# Substitutions in a nanobody directed at a Streptomyces sortase

An exposed patch of β-strands and loops poses a mixed chemical problem: a binder must cover nonpolar side chains while accommodating backbone groups and charges that otherwise face water. Here the patch belongs to an LPXTG-site transpeptidase (sortase) family protein from Streptomyces, possibly a single domain of it, and the binder is a nanobody.

Target sequence: MSLRHLDRLRPGDRLVLATREATYTYVVDQVLPRTSARDGGVLKPVPRSDVRAGYGYRTAGYYLTLTTCTPAYTSTYRLVVWGKLRSTTPR

Starting nanobody: DVQLVESGGGVVQPGGSLRLSCVASGYPIRYLPFGWYRQAPGKEREKVAHILLLGRTLYADSAKGRFTISRDESKNTVYLQMNSLRPEDTAAYYCRAFGVILSREYWGQGTLVTVSS

All structures and effects are computed by comparing modelled interfaces, and none is measured. Each mutant is made from, and compared with, the current lead, the best design up to that point.

## P33A/L54P

With P33A/L54P, predicted binding comes out stronger than for the starting design. In CDR2, Leu54 lies against target Tyr62, Leu85 and Ser87; proline keeps only Tyr62 but adds a backbone hydrogen bond to it. Binder Leu53 loses target Tyr24 and Leu85, and binder Arg56 its hydrogen bond to target Thr88. CDR1 residue 33 grazes target Tyr24 before and after. Neither substitution is isolated, and both are carried forward.

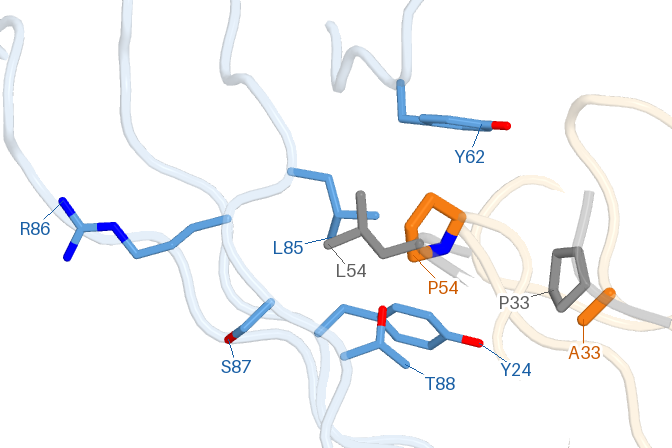
L54P/P33A near target Tyr24, Tyr62 and Leu85, with old side chains gray, new ones orange and target residues blue. Each close-up shows one of several predicted models, with close polar atoms joined by dashes; the discussion ignores those that don't recur across predictions.

## R30F

The R30F mutant is classified as affinity-enhancing in the prediction. Arg30 in CDR1 only brushes target Ala60 and Tyr62, whereas phenylalanine covers Ala60, Gly61 and Tyr62. A backbone hydrogen bond to Tyr62 appears here as that from binder Pro54 disappears. A flat ring probably suits these small loop residues better than a flexible, charged chain. R30F joins the current lead.

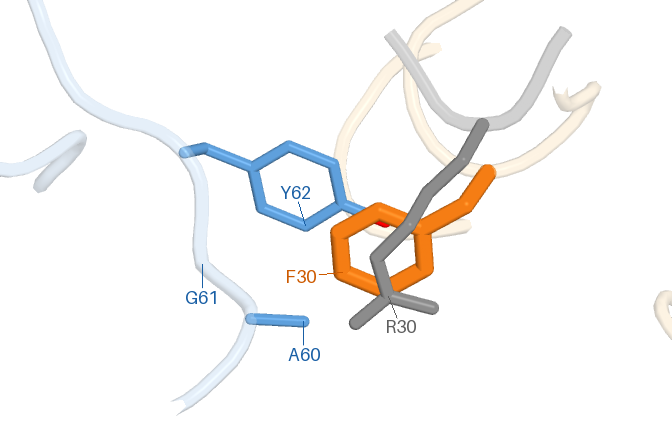
R30F beside target Ala60, Gly61 and Tyr62.

## F30Q/H50F

Following F30Q/H50F, the complex is predicted to be far less stable. Polar glutamine replaces the ring covering target Ala60 to Tyr62, and phenylalanine replaces a CDR2 histidine at the fringe of target Glu21. No reliable pose emerges, so the cause is unresolved. The pair is dropped.

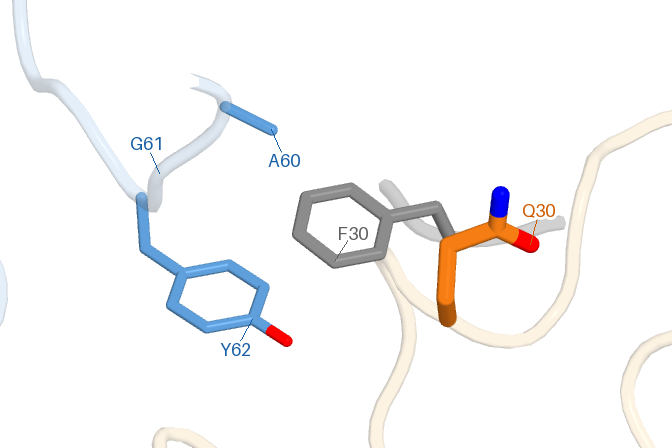
F30Q with target Ala60, Gly61 and Tyr62.

## P54L/F98L

If P54L/F98L is made, binding is expected to be poorer. Binder Leu54 regains target Leu85 and Ser87, and its neighbour Leu53 regains Tyr24 and Leu85. In CDR3, Leu98 meets target Glu21 as phenylalanine does. However, Leu53 loses a backbone hydrogen bond to target Thr88, and binder Val100 leaves target Leu17. These losses may outweigh the gains; the current lead stands.

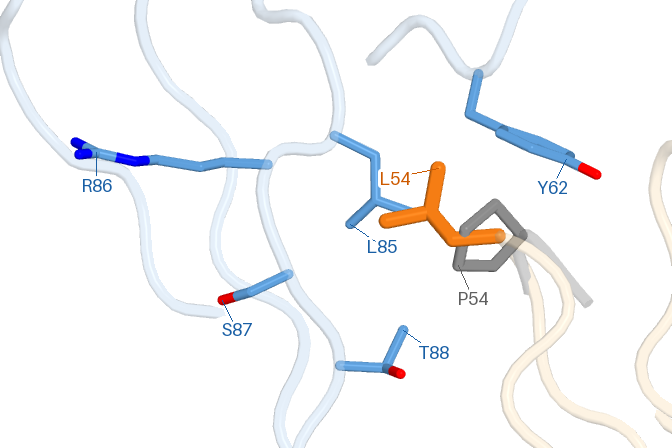
P54L with target Tyr62, Leu85 and Ser87.

## Y31F/L52M

With Y31F/L52M, modelled binding comes out far weaker than for the current lead. Before substitution, binder Tyr31 rests on target Pro45, and binder Leu52 on target Thr88 and Pro90. The mutant cannot be placed with confidence and is discarded. Either the missing hydroxyl or the longer, more flexible methionine could be responsible.

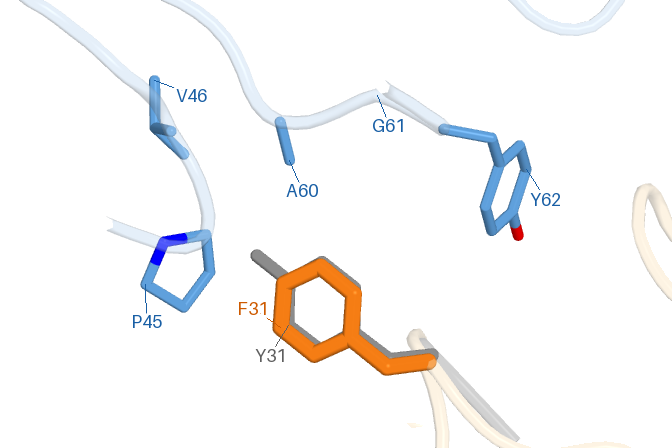
Y31F laid onto the earlier design's pose, near target Pro45, Val46 and Tyr62.

## Y31L

The Y31L mutant is computed to be strongly affinity-reducing. This CDR1 substitution alone leaves the binding geometry uncertain, and it is not kept. Aromatic rings often stack well on proline, so leucine may be a poor partner for target Pro45, although loss of the hydroxyl could also matter.

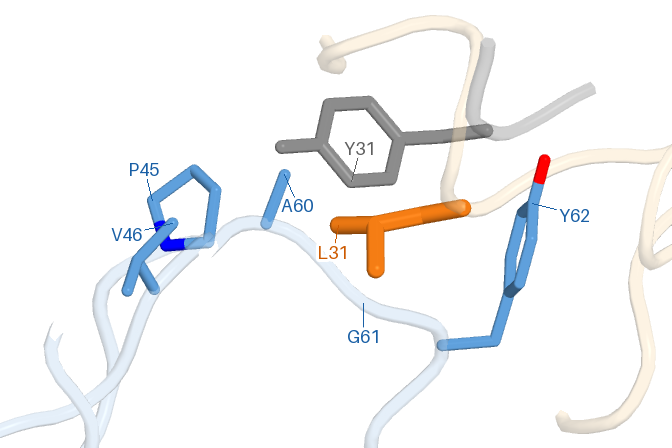
Y31L near target Pro45, Val46 and Tyr62.

## F30L/L53F

Following F30L/L53F, the modelled complex is far less stable. The pair removes the ring over target Ala60 to Tyr62 and enlarges binder Leu53, which touches target Tyr62 and hydrogen-bonds to Thr88 through its backbone. Crowding is plausible, but there is no dependable pose to show it. Neither substitution is retained.

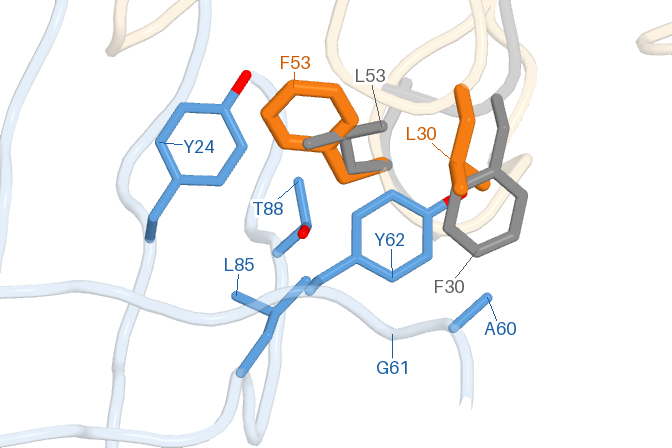
L53F/F30L among target Tyr24, Ala60, Tyr62 and Leu85.

## F30V/L53V

If F30V/L53V is made, binding is expected to be comparable. Binder Val30 keeps only the packing against target Tyr62, while Val53 preserves the leucine's interactions. New contacts may compensate: binder Tyr27, Tyr31 and Val100 reach target Pro45, Tyr62 and Tyr26, respectively. The current lead is unchanged.

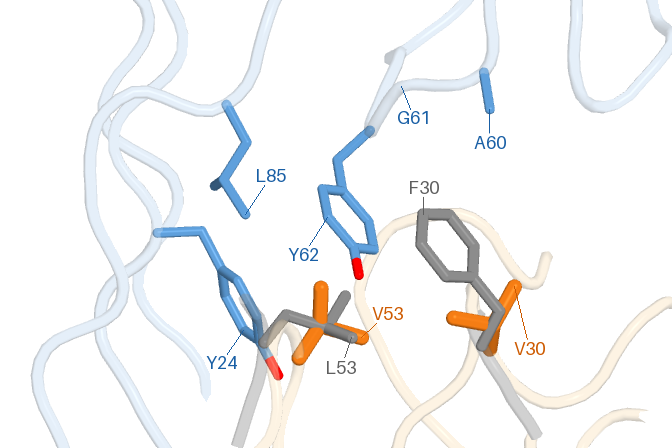
L53V/F30V among target Tyr24, Ala60, Tyr62 and Leu85.

## P54L/S103G

With P54L/S103G, predicted binding comes out stronger. Binder Leu54 extends from target Tyr62 to Leu85 and Ser87, binder Leu53 regains Leu85, and binder Lys47 hydrogen-bonds to the backbone of target Arg91. Binder Val100 again leaves target Leu17.

Residue 103 in CDR3 has no persistent contact in either form. Since P54L fares worse alongside F98L, the accompanying substitution appears to matter; glycine may ease the loop's conformation. Both substitutions enter the current lead.

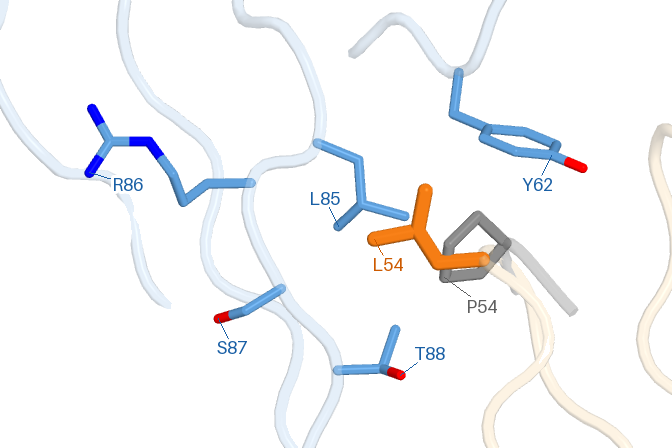
P54L against target Tyr62, Leu85 and Ser87.

## H50N/F98L

The H50N/F98L mutant is classified as affinity-enhancing in the model. Binder His50 and Phe98 both press on target Glu21; Asn50 scarcely reaches it, and Leu98 moves to target Thr19. Binder Leu52 trades target Pro90 for Ala22, and the hydrogen bonds from binder Lys47 and Leu53 disappear.

Smaller neighbours may better accommodate the salt bridge between Glu21 and binder Arg96. Given the earlier P54L/F98L result, any benefit of Leu98 probably depends on context. The pair is carried forward.

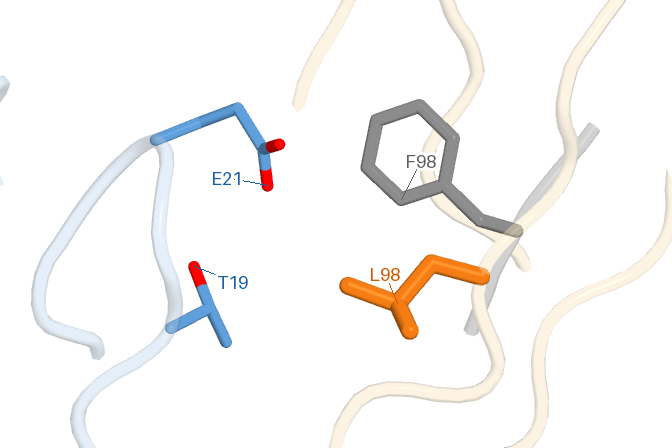
F98L beside target Thr19 and Glu21.

## R56Q/R104T

Following R56Q/R104T, the complex is predicted to be about equally stable. In CDR2, Gln56 stays against target Pro90 but lacks arginine's hydrogen bond to the Thr88 backbone. Binder Asn50 settles against target Glu21, and CDR3 residue 104 makes no lasting contact either way. These charges appear dispensable, but the current lead remains.

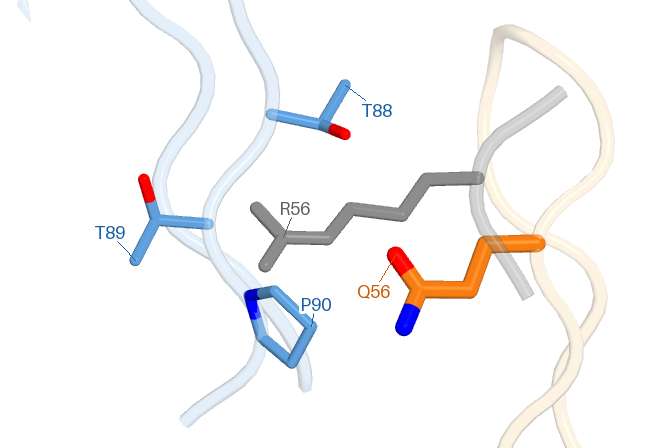
R56Q with target Thr88, Thr89 and Pro90.

## R56Q

If R56Q is made alone, binding is again expected to be comparable. Here binder Gln56 hydrogen-bonds to target Thr88 and lies on Pro90, much as arginine does. A long polar side chain seems sufficient, though the substitution is not adopted.

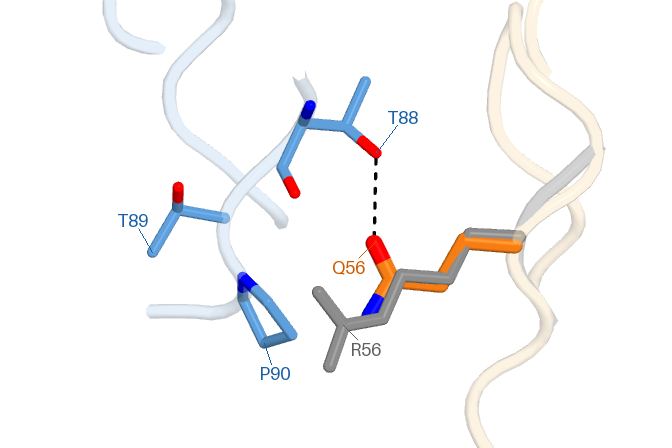
R56Q beside target Thr88 to Pro90.

## R96I/I101G

With R96I/I101G, computed binding comes out far weaker. In CDR3, Ile96 cannot replace arginine's salt bridge to target Glu21. Ile101 nestles against target Leu64, whereas glycine merely skims Met1, Leu17 and Leu64. Charge pairing and nonpolar packing are lost together, so either may explain the decline. The mutant is set aside.

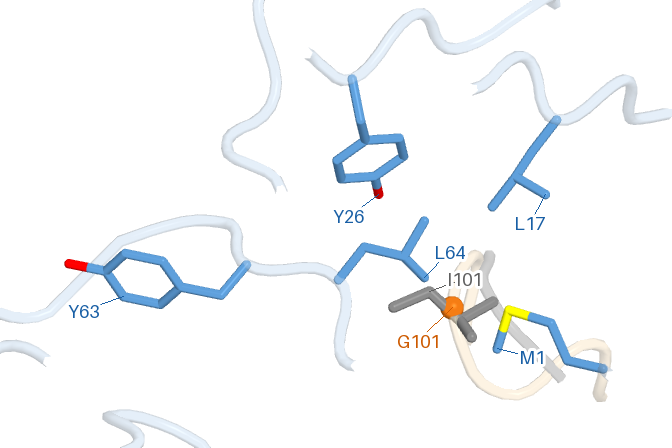
I101G near target Met1, Leu17 and Leu64.

## L52F/R96V

The L52F/R96V mutant is predicted to be strongly affinity-reducing. Binder Phe52 adds target Glu21 and Pro90 to the leucine's Ala22 and Thr88, and binder Leu98 shifts from target Thr19 to Glu21. Val96 gives up the salt bridge, leaving that carboxylate among nonpolar groups, which is probably costly. The role of Phe52 is not isolated, and neither substitution is kept.

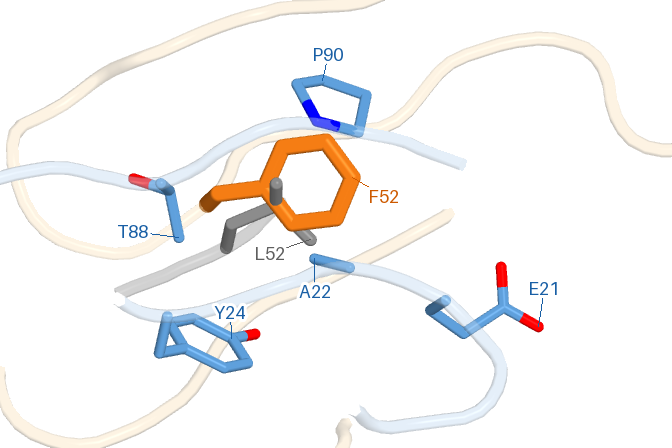
L52F among target Glu21, Ala22, Thr88 and Pro90.

## G103A

Following G103A, the modelled complex is about as stable as before. Unlike glycine, binder Ala103 reaches target Leu17. In CDR1, Tyr27 and Pro28 gain target Pro45 and Tyr31 gains target Val46, but Phe30 loses target Ala60, Gly61 and its hydrogen bond to Tyr62. These changes seem to cancel, and Gly103 stays.

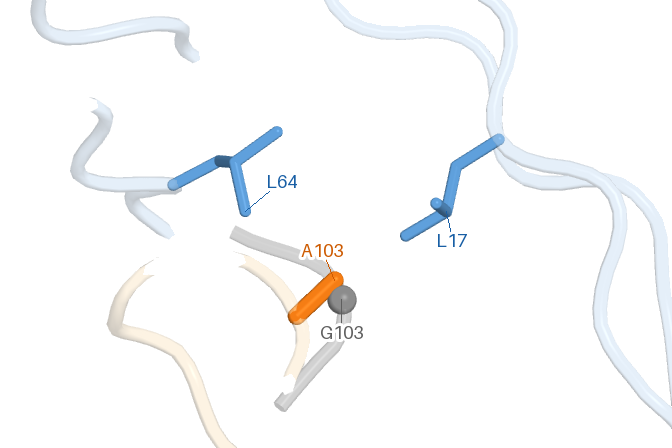
G103A near target Leu17 and Leu64, with the old binder laid onto the new pose.

## L53V/L58I

If L53V/L58I is made, binding is expected to be much poorer. Binder Leu53 now contacts target Tyr24, Tyr62 and Leu85, and binder Leu58 covers target Pro90. Their β-branched replacements yield no trustworthy pose. Val53 is tolerated alongside F30V in an earlier lead, so either Ile58 or the altered surroundings may be responsible. Both leucines stay.

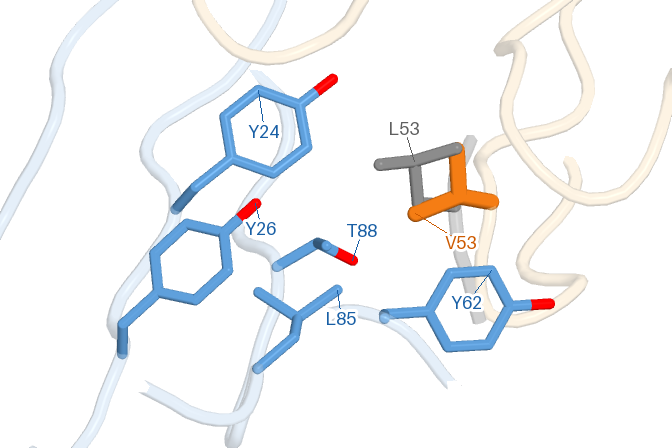
L53V among target Tyr24, Tyr62 and Leu85.

## L52R/R56H

With L52R/R56H, predicted binding comes out far weaker. Binder Arg52 hydrogen-bonds to target Thr88 and meets Pro90 but leaves Ala22. Binder His56 loses the hydrogen bond and Pro90 contact, only grazing Thr88. Binder Leu53, Leu98 and Ile101 also lose target Tyr24, Thr19 and Leu64, respectively, suggesting a disturbance across the interface. The pair is dropped.

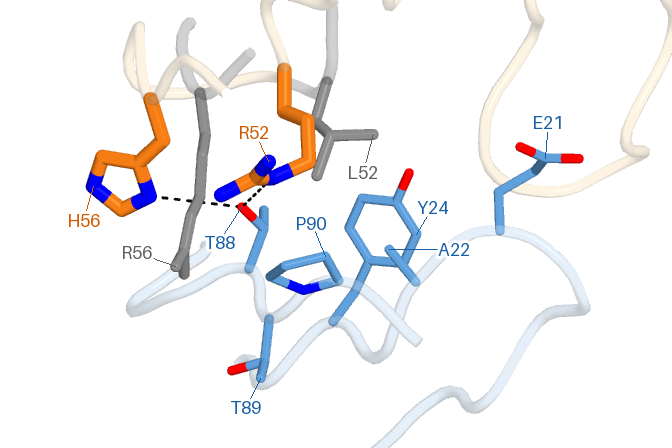
L52R/R56H near target Ala22, Thr88 and Pro90.

## The resulting design

The best design carries R30F/P33A/H50N/F98L/S103G, with position 54 restored to leucine. Its interface is confidently modelled, and its predicted binding is far better than that of the starting nanobody.

Final sequence: DVQLVESGGGVVQPGGSLRLSCVASGYPIFYLAFGWYRQAPGKEREKVANILLLGRTLYADSAKGRFTISRDESKNTVYLQMNSLRPEDTAAYYCRALGVILGREYWGQGTLVTVSS

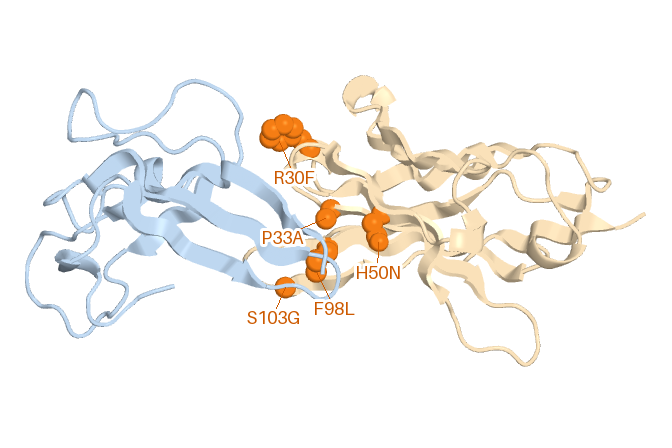
The whole final complex, target pale blue and binder pale orange, with side chains that differ from the start as orange spheres.

## What the target wants

The predictions favor nonpolar coverage around target Tyr62, supplied by binder Phe30, Leu53 and Leu54, with tyrosine at binder position 31 against target Pro45. Paired valines at 30 and 53, or proline at 54, work in some backgrounds. Leucines at binder positions 52 and 58 cover target Ala22, Thr88 and Pro90, while position 56 accepts arginine or glutamine.

In CDR3, the favored arrangement pairs Arg96 with target Glu21 and places aliphatic Leu98, Val100 and Ile101 on target Thr19, Tyr24 and Leu64. Binder Ala33, Asn50, Leu98 and Gly103 enter only in paired substitutions, so their individual value is uncertain.

The predictions argue most directly against leucine at binder position 31. On the evidence of double mutants, they also disfavor nonpolar replacements for Arg96, truncation of Ile101, and larger side chains at 52 or 53.